Improving an antibody against a STAS domain, step by step

The target is the sulfate transporter/antisigma-factor antagonist STAS from Leptonema illini: MTDLFSVEIQNIAQRPVLRMAGELTAEGESRLTAAFESLIQASPEQVVFDFSEVKYINSGGISILLNLISRSRFEGKKILFAGLTRHLRKVVEIVGMDEFVQIVDRLD

The starting binder is an antibody Fv: VH: QVQLQQPGTELVKPGASVKLSCKASGYTVLGPYIHWVKQRPGQGLEWIGHINLITGGTNYNEKFKRMATLTVDKSSSTAYMQLSSLTSEDSAVYYCARYVLFEIEIVAYWGQGTSVTVSS VL: EIQMTQTTSSLSASLGDRVTISCRASQDIEDMLNWYQQKPDGTVKLLIYYASRLASGVPSRFSGSGSGTDYSLTISNLEQEDIATYFCQQDDEKPETFGGGTKLEIK

Predicted structure:
């Protein structure tokens, strides 16, 4: 399953992180949503998405992210995106996510 | 089909203000920003800033911050740019533009531009 | 802010020719480079984004190349409709900035 979407919760820099890999499309909705729900149950200060191993995102994947951004904001959580390529950062900006998330190069 | 409608011309006196409109149709949530660009006759293009049609959030080129104000009427999907304290150097064509994500491609739409003439 | 330079302000060429228009950035912009066509009537269209990706509906005789600070737009097999001014633009950093333009005329 080399190019299928996967997601794990990892502790990075003393915080739980949604570490994603592969191709984020509509087919990844249940996996990403389940990981998100598991992460939010720990009541973190912020919701952290790591894109370092993400190779591809389409409009279906963008829709999943918009929904999870909306849910994070409803819970009063800050949202952090880390590890975006220059191309994916531009996609994130074109769709307007940059108004709702903090973008960083790397997690420390 | 996404389109951006702009009025063709505006005549204003020095020192006055003008409010330019850009009406968006064919709405999609995957490209909420309207960008504004200035072009003086026979010259290049300058980015003024952008505004989010959904949130009203703005980002300005520092060069234009003191004279340009971007607003949106969300109910009509119309972006506005007010230019204040106009001088002859502000005579230009002002374009609005929109970029959207369609599948994995970026698609750009530009209005036809509004020609602003500042003269006494 | 990033300065974009198109040193050639105008070009003349014949129908069927291949022309190359150059654009230089004042720093590495990591392929965040767009090309626009502005027709004499003022109509503006995106031709190329991300340095080399052809925008939807643009004829394949247009191509983009380059990296780092140096980029090019190539037009093969020139047609009458290609009379226009061509601008490069960086969107790596705000404020977004444009080159001064290259006006293409066909003899």
């Amino acid at each position: 399953m080399t190019d299928l979407f996967s997601v794990e919760i990892q502790n990075i820099a003393q915080r739980p992180v949604l570490r994603m890999a592969g191709e984020l499309t509509a087919e990844g909705e249940s996996r990403l949503t389940a990981a998100f729900e598991s992460l939010i149950q720990a009541s973190p200060e912020q919701v952290v998405f790591d894109f370092s191993e993400v190779k591809y995102i389409n409009s279906g994947g963008i829709s999943i992210l918009l929904n999870l951004i909306s849910r994070s904001r409803f819970e009063g959580k800050k949202i952090l995106f880390a590890g975006l390529t220059r191309h994916l950062r531009k996609v994130v900006e074109i769709v307007g996510m940059d108004e709702f998330v903090q973008i960083v190069d790397r997690l420390d | 089909q996404v389109q951006l409608q702009q009025p063709g011309t505006e005549l204003v006196k020095p020192g006055a203000s003008v409010k330019l409109s850009c009406k968006a149709s064919g709405y999609t949530v995957l490209g909420p920003y309207i960008h504004w660009v200035k072009q003086r006759p026979g010259q290049g293009l300058e980015w003024i800033g952008h505004i989010n049609l959904i949130t009203g959030g703005t980002n300005y080129n520092e060069k234009f911050k003191r004279m340009a104000t971007l607003t949106v009427d969300k109910s009509s999907s119309t972006a506005y740019m007010q230019l204040s304290s106009l001088t002859s150097e502000d005579s230009a064509v002002y374009y609005c533009a929109r970029y959207v994500l369609f599948e994995i491609e970026i698609v750009a739409y530009w209005g036809q531009g509004t020609s602003v003439t500042v003269s006494s | 802010e990033i300065q974009m330079t198109q040193t050639t302000s105008s070009l003349s060429a014949s129908l069927g020719d291949r022309v190359t228009i150059s654009c230089r950035a004042s720093q590495d912009i990591e392929d965040m480079l767009n090309w626009y066509q502005q027709k004499p009537d003022g109509t503006v269209k995106l031709l190329i984004y991300y340095a080399s990706r052809l925008a939807s509906g643009v004829p394949s005789r247009f191509s983009g190349s380059g990296s780092g600070t140096d980029y090019s737009l190539t037009i093969s097999n020139l047609e009458q409709e290609d009379i226009a001014t061509y601008f490069c633009q960086q969107d790596d950093e705000k404020p977004e900035t444009f080159g001064g333009g290259t006006k293409l005329e066909i003899k």

Residues are numbered sequentially along each chain, not by an antibody numbering scheme. The site on the target is largely helical. Ile62, Val91, Ile94 and Val95 offer hydrophobic surface, and Tyr56, Asn58, Ser59 and Ser63 offer hydrogen-bonding groups. Target Arg86, His87 and Lys90 face the light chain, while the acidic Asp98 and Glu99 face the heavy chain.

None of these antibodies has been made or assayed, so every structure and binding effect is a prediction. Each step is compared with the reference, the best design so far, which is initially the starting Fv.

We begin with heavy-chain proline 32 to glutamine. Predicted affinity is essentially unchanged. Like proline, glutamine rests against target Val95 and Gly96, and it adds hydrogen bonds to the backbone of target Ile94 and Val95. Meanwhile, heavy-chain Asn52 loses its bond to target Glu99, so gains and losses may cancel. Proline stays.

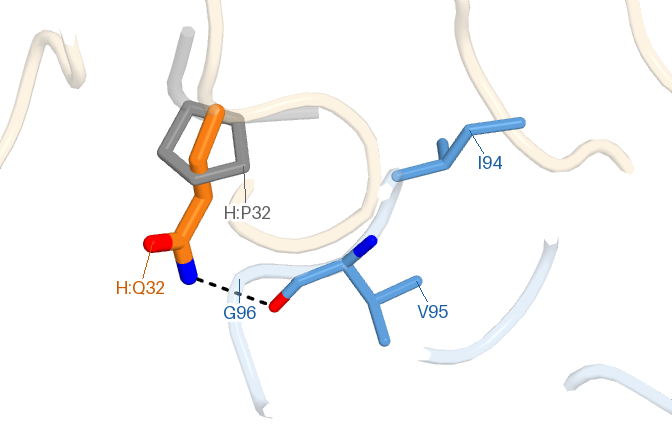
Heavy-chain proline 32 to glutamine beside target Ile94, Val95 and Gly96, with the old side chain gray, the new one orange and the target blue. In every panel, a dashed line is a polar contact in that particular model; only those that persist from model to model count as bonds in the text.

The next step changes light-chain arginine 53 to isoleucine, which is predicted to be harmless. Either side chain only grazes target His87, so the position probably contributes little. Without a gain, the substitution is not kept.

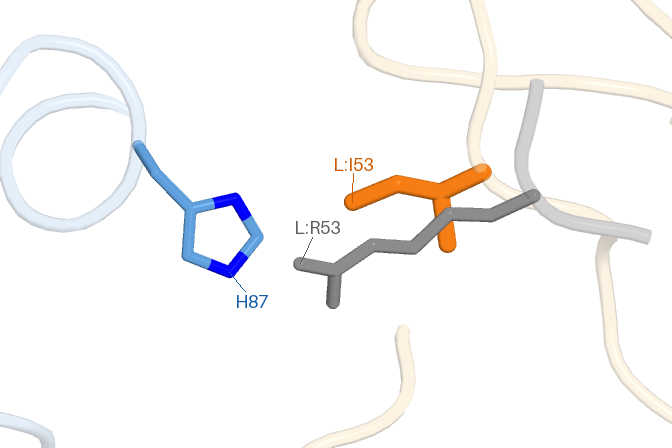
Light-chain arginine 53 to isoleucine near target His87.

Heavy-chain leucine 30 to threonine is paired with heavy-chain isoleucine 106 to threonine. The design is predicted to bind about as well as the reference. Leu30 lies against target Ser59 and Val95, and Ile106 against target Ile94, whereas the shorter threonines hardly reach the surface. The contacts do not explain why this costs so little. Neither is retained.

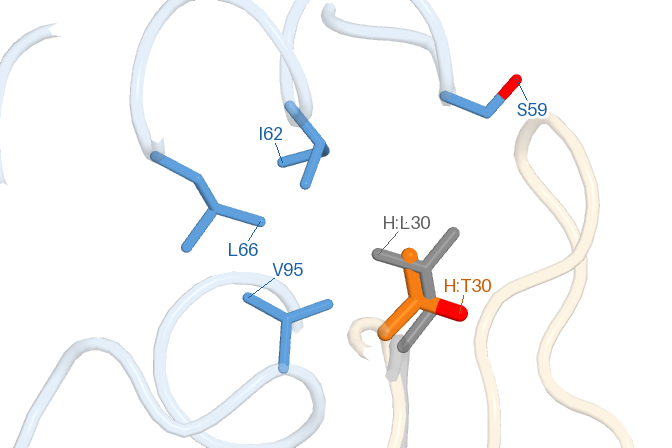
Heavy-chain leucine 30 to threonine near target Ser59, Ile62, Leu66 and Val95.

Heavy-chain valine 29 to glutamate, with light-chain aspartate 92 to asparagine, leaves predicted affinity about level. Position 29 only brushes target Val95 in either form. Asn92 replaces a salt bridge to target Arg86 with hydrogen bonds, suggesting that a neutral polar partner can serve this arginine too. The reference stands.

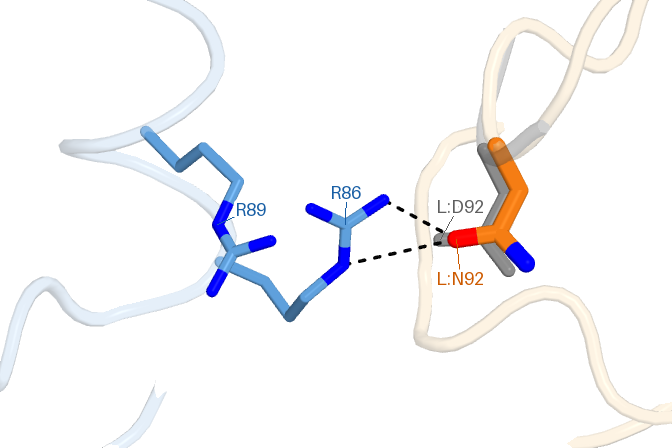
Light-chain aspartate 92 to asparagine with target Arg86 and Arg89.

Now we combine heavy-chain leucine 30 to histidine with light-chain glutamate 30 to tyrosine. Predicted affinity increases. Heavy-chain His30 keeps the contact with target Ser59, meets Ile62 and hydrogen-bonds to Ser63. A ring with polar nitrogens plausibly suits this mixed surface, since leucine cannot bond to a serine hydroxyl. Light-chain Tyr30 gives up the salt bridge to target Arg86 but still lies against it, as aromatic rings often do with arginine. The credit cannot be divided, and both substitutions enter the reference.

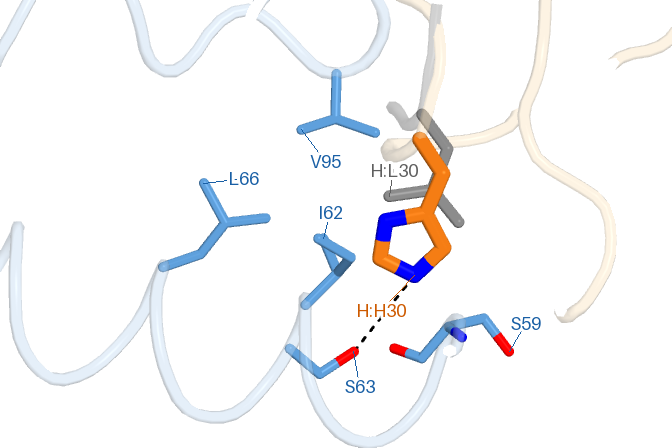
Heavy-chain leucine 30 to histidine among target Ser59, Ile62, Ser63, Leu66 and Val95.

With heavy-chain leucine 101 to phenylalanine, the antibody is predicted to bind better. Leucine contacts target Ile62, Val91 and Val95. Phenylalanine keeps Ile62 and Val91, loses Val95 and extends to Asn58 and Ser59, while nearby heavy-chain Glu103 gains a hydrogen bond to target Ser59. The broad ring probably fills this partly hydrophobic patch more completely. The gain belongs to this substitution alone, and it is carried forward.

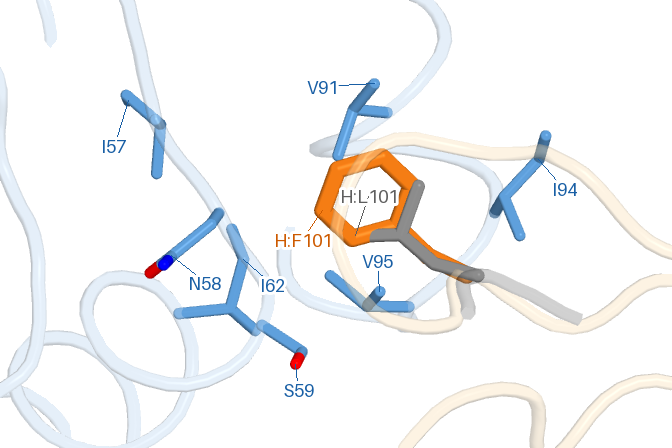
Heavy-chain leucine 101 to phenylalanine among target Asn58, Ser59, Ile62, Val91 and Val95.

Changing heavy-chain tyrosine 33 to lysine is expected neither to help nor to hurt. Tyrosine covers target Gly96 and Glu99 and hydrogen-bonds to Asp98 and Glu99. Lysine instead forms a salt bridge with target Asp98 and bonds to the backbone of Glu93. Charge pairing seems to compensate for the lost ring without surpassing it, so tyrosine remains.

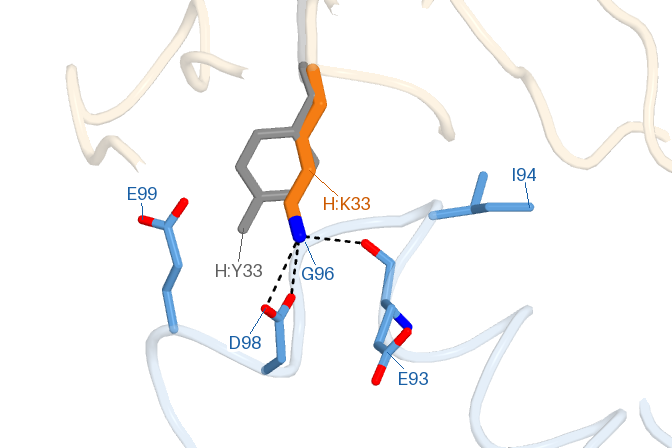
Heavy-chain tyrosine 33 to lysine near target Glu93, Gly96, Asp98 and Glu99.

Heavy-chain phenylalanine 102 to tyrosine comes with heavy-chain isoleucine 106 to lysine. Predicted affinity decreases. Either ring at 102 only skims target Ser59. Lys106 still contacts target Ile94, but brings a positive charge to a hydrophobic residue near target Lys90. Light-chain Tyr50 also loses its bond to the backbone of target His87. The lysine is a plausible culprit, though it is not tried alone, and both are discarded.

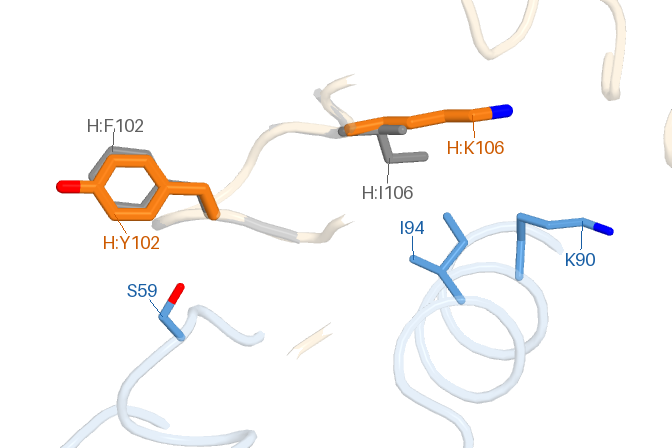
Heavy-chain isoleucine 106 to lysine and phenylalanine 102 to tyrosine, with target Ser59, Lys90 and Ile94.

Heavy-chain tyrosine 33 to arginine, together with heavy-chain glycine 57 to tyrosine, makes little predicted difference. Arginine forms salt bridges with target Asp98 and Glu99 and bonds to the backbone of Glu93, while Tyr57 settles against target Glu99. Exposed salt bridges often yield little because the charges must shed water, which may apply here. The pair is set aside.

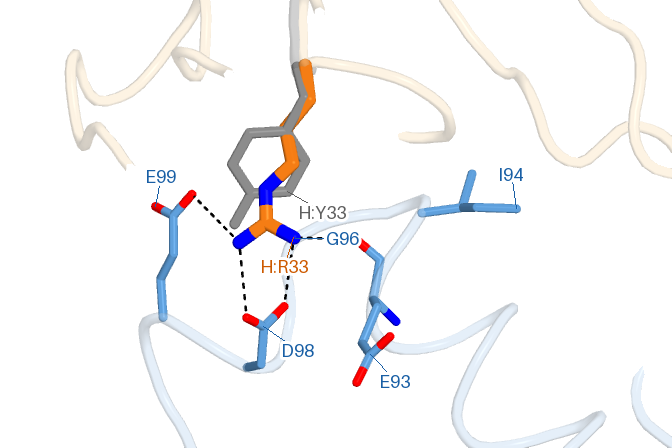
Heavy-chain tyrosine 33 to arginine near target Glu93, Gly96, Asp98 and Glu99.

Light-chain tyrosine 30 to histidine is predicted to be harmless. Histidine keeps a ring against target Arg86 and adds a hydrogen bond to it, while light-chain Tyr50 loses its bond to target His87. Either ring appears adequate, and the reference keeps tyrosine.

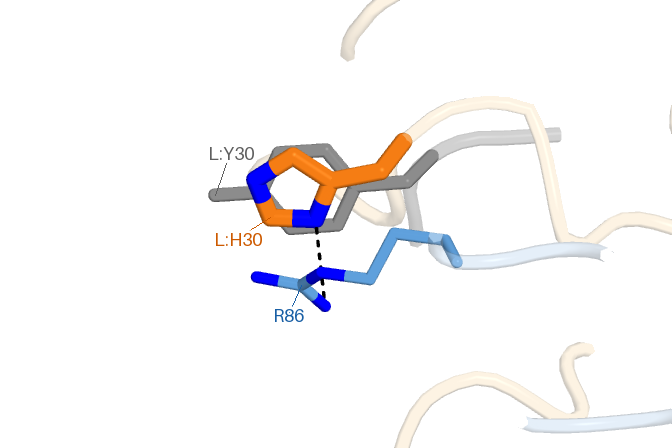
Light-chain tyrosine 30 to histidine beside target Arg86.

The following step takes heavy-chain tyrosine 33 to leucine and heavy-chain isoleucine 106 to leucine. This design is predicted to bind worse. Leu106 maintains contact with target Ile94, but Leu33 makes only faint contacts and cannot bond to target Asp98 or Glu99. Light-chain Tyr50 also loses some target contacts. Tyrosine, lysine and arginine at 33 all engage target Asp98, so leaving it without that partner is a likely cause, although Leu106 may contribute. Both are dropped.

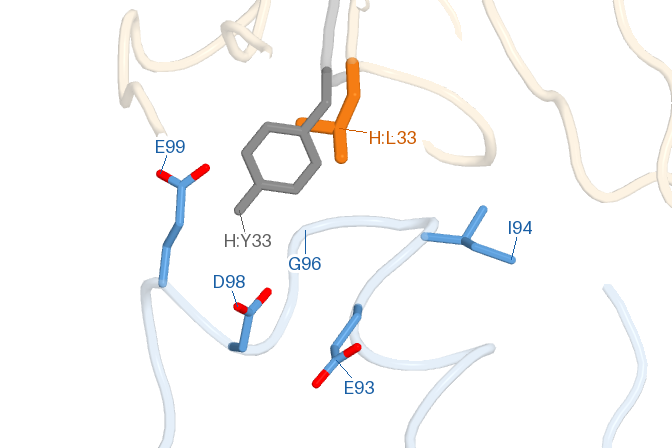
Heavy-chain tyrosine 33 to leucine near target Glu93, Ile94, Asp98 and Glu99.

For heavy-chain tyrosine 99 to valine plus heavy-chain glutamate 103 to histidine, predicted affinity holds steady. Valine touches target Ile94 as tyrosine does. Position 103 bonds to target Ser59 through backbone atoms, which may be why its side chain can be exchanged. The reference is unchanged.

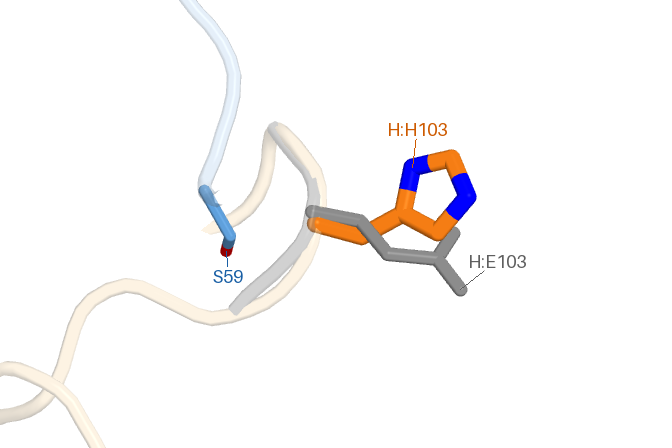
Heavy-chain glutamate 103 to histidine beside target Ser59.

Heavy-chain tyrosine 99 to isoleucine and heavy-chain isoleucine 104 to tyrosine together give comparable predicted binding. Ile99 preserves the contact with target Ile94. Tyr104 keeps target Tyr56 and Asn58 and also reaches Ile57, but the wider coverage brings no evident benefit. Neither is adopted.

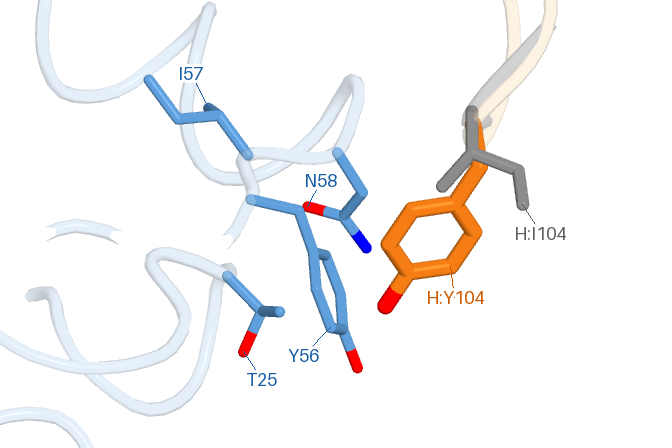
Heavy-chain isoleucine 104 to tyrosine near target Tyr56, Ile57 and Asn58.

We next try heavy-chain valine 29 to glutamine with heavy-chain phenylalanine 102 to serine. The pair is predicted to be harmless. Position 29 has no persistent target contact in either form, and serine gives up only a glancing touch on target Ser59. Both positions seem peripheral, and the reference stays as it is.

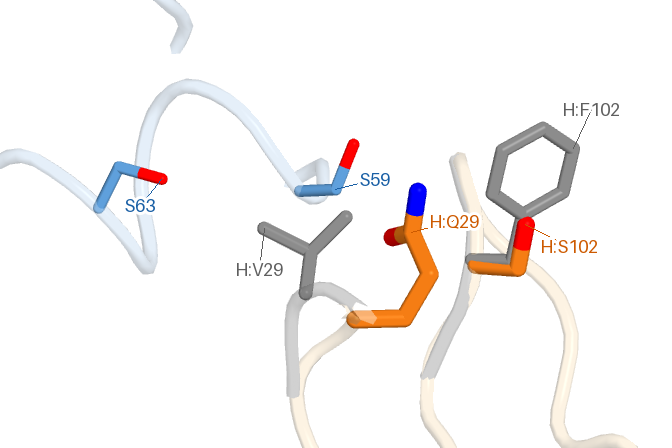
Heavy-chain valine 29 to glutamine and phenylalanine 102 to serine, with target Ser59 and Ser63.

Heavy-chain isoleucine 104 to aspartate, combined with light-chain aspartate 91 to serine, is expected to help. Asp104 loses contact with target Asn58 but stays against Tyr56 and hydrogen-bonds to it, which isoleucine cannot do. Ser91 keeps the backbone hydrogen bond with target Lys90, while light-chain Glu96 gains a salt bridge to that lysine. In the reference, Asp91 lies against target Lys90 without a salt bridge, so a small neutral residue may give the lysine easier access to another partner. Either substitution could supply the gain, and both join the reference.

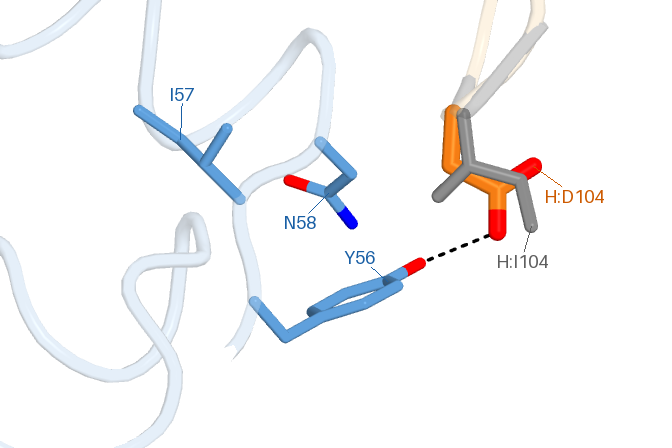
Heavy-chain isoleucine 104 to aspartate near target Tyr56, Ile57 and Asn58.

Heavy-chain phenylalanine 101 to tyrosine leaves predicted affinity much the same. The ring still meets target Asn58, Ile62 and Val91, loses Ser59 and gains a hydrogen bond to the backbone of Ile57. That bond may merely repay the cost of taking a hydroxyl out of water. Phenylalanine is retained.

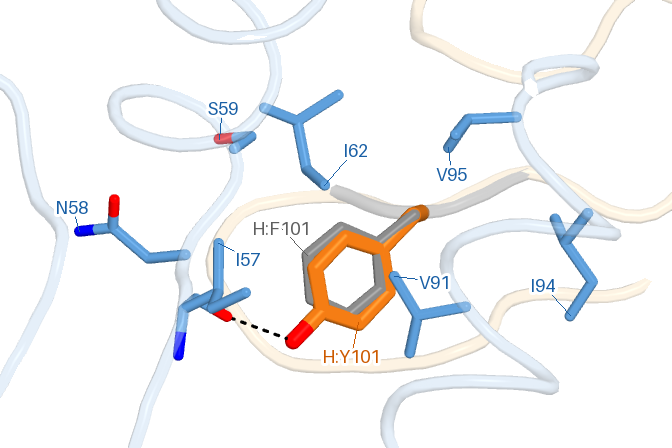
Heavy-chain phenylalanine 101 to tyrosine among target Ile57, Asn58, Ser59, Ile62 and Val91.

After light-chain tyrosine 50 to phenylalanine and light-chain serine 91 to leucine, the design is predicted to bind similarly. Phe50 loses the bond to the backbone of target His87 but still covers His87 and Lys90. Leu91 keeps the backbone bond with target Lys90 and adds side-chain contact, so small size is apparently not essential there. The pair is not carried forward.

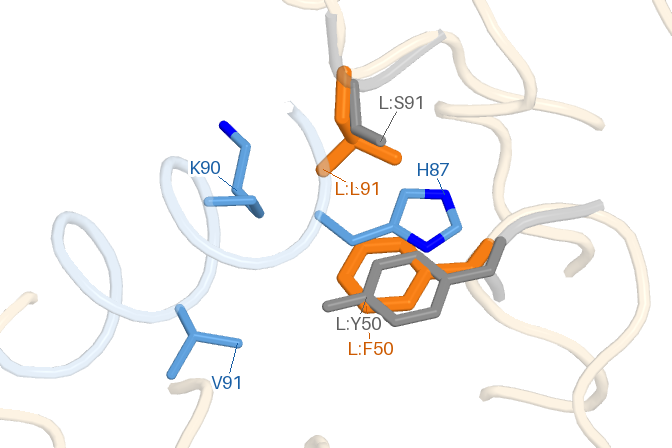
Light-chain tyrosine 50 to phenylalanine and serine 91 to leucine, with target His87, Lys90 and Val91.

Light-chain tyrosine 50 to histidine, alongside light-chain aspartate 92 to glutamate, has little effect on predicted affinity. His50 still rests on target His87 but loses the hydrogen bond and the Lys90 contact. Glu92 preserves the salt bridge to target Arg86, and light-chain Tyr49 and Arg53 move against target His87, perhaps compensating. The reference is kept.

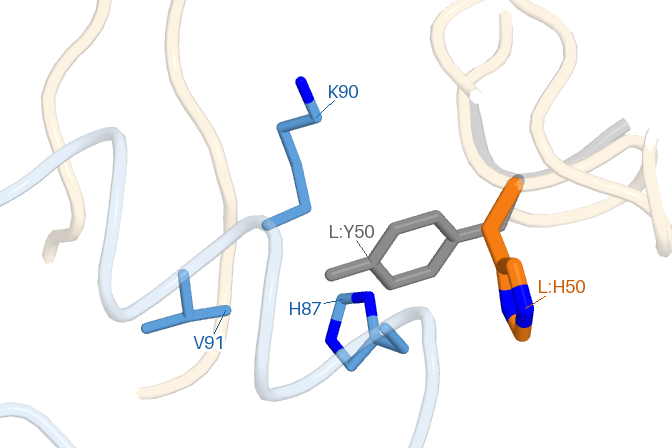
Light-chain tyrosine 50 to histidine near target His87, Lys90 and Val91.

The best design carries heavy-chain His30, Phe101 and Asp104 with light-chain Tyr30 and Ser91. It is predicted to bind far better than the starting Fv, with a confidently modelled interface. Its sequence is: VH: QVQLQQPGTELVKPGASVKLSCKASGYTVHGPYIHWVKQRPGQGLEWIGHINLITGGTNYNEKFKRMATLTVDKSSSTAYMQLSSLTSEDSAVYYCARYVFFEDEIVAYWGQGTSVTVSS VL: EIQMTQTTSSLSASLGDRVTISCRASQDIYDMLNWYQQKPDGTVKLLIYYASRLASGVPSRFSGSGSGTDYSLTISNLEQEDIATYFCQQSDEKPETFGGGTKLEIK

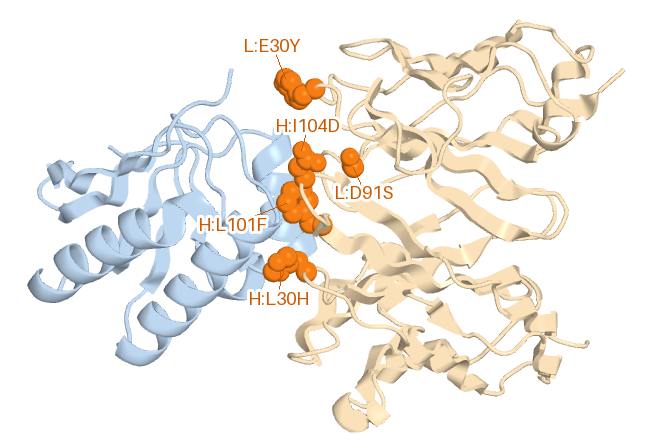
The final complex, with the target pale blue, the binder pale orange and side chains that differ from the start as orange spheres.

For this target, the predictions most clearly favor an aromatic ring, phenylalanine or tyrosine, at heavy-chain 101 against target Ile62 and Val91. They also favor a polar ring at heavy-chain 30 beside target Ser59 and Ser63, and a hydrogen-bond acceptor at heavy-chain 104 for target Tyr56, though each is supported only as part of a pair. Heavy-chain 33 appears to need a hydrogen-bond donor or positive charge for target Asp98, while heavy-chain Asn52 and Thr55 bond to target Glu99. Uncharged side chains at heavy-chain 99 and 106 cover target Ile94.

On the light chain, the predictions favor a ring at 30 and an acidic or polar residue at 92 for target Arg86, a ring at 50 for target His87, and a neutral residue at 91 with Glu96 for target Lys90. They suggest avoiding leucine at heavy-chain 33 and lysine at heavy-chain 106, with the caution that neither is tried alone. Little is predicted to come from changing peripheral positions such as heavy-chain 29 and 102 or light-chain 53, or from adding polar contacts at the expense of existing ones.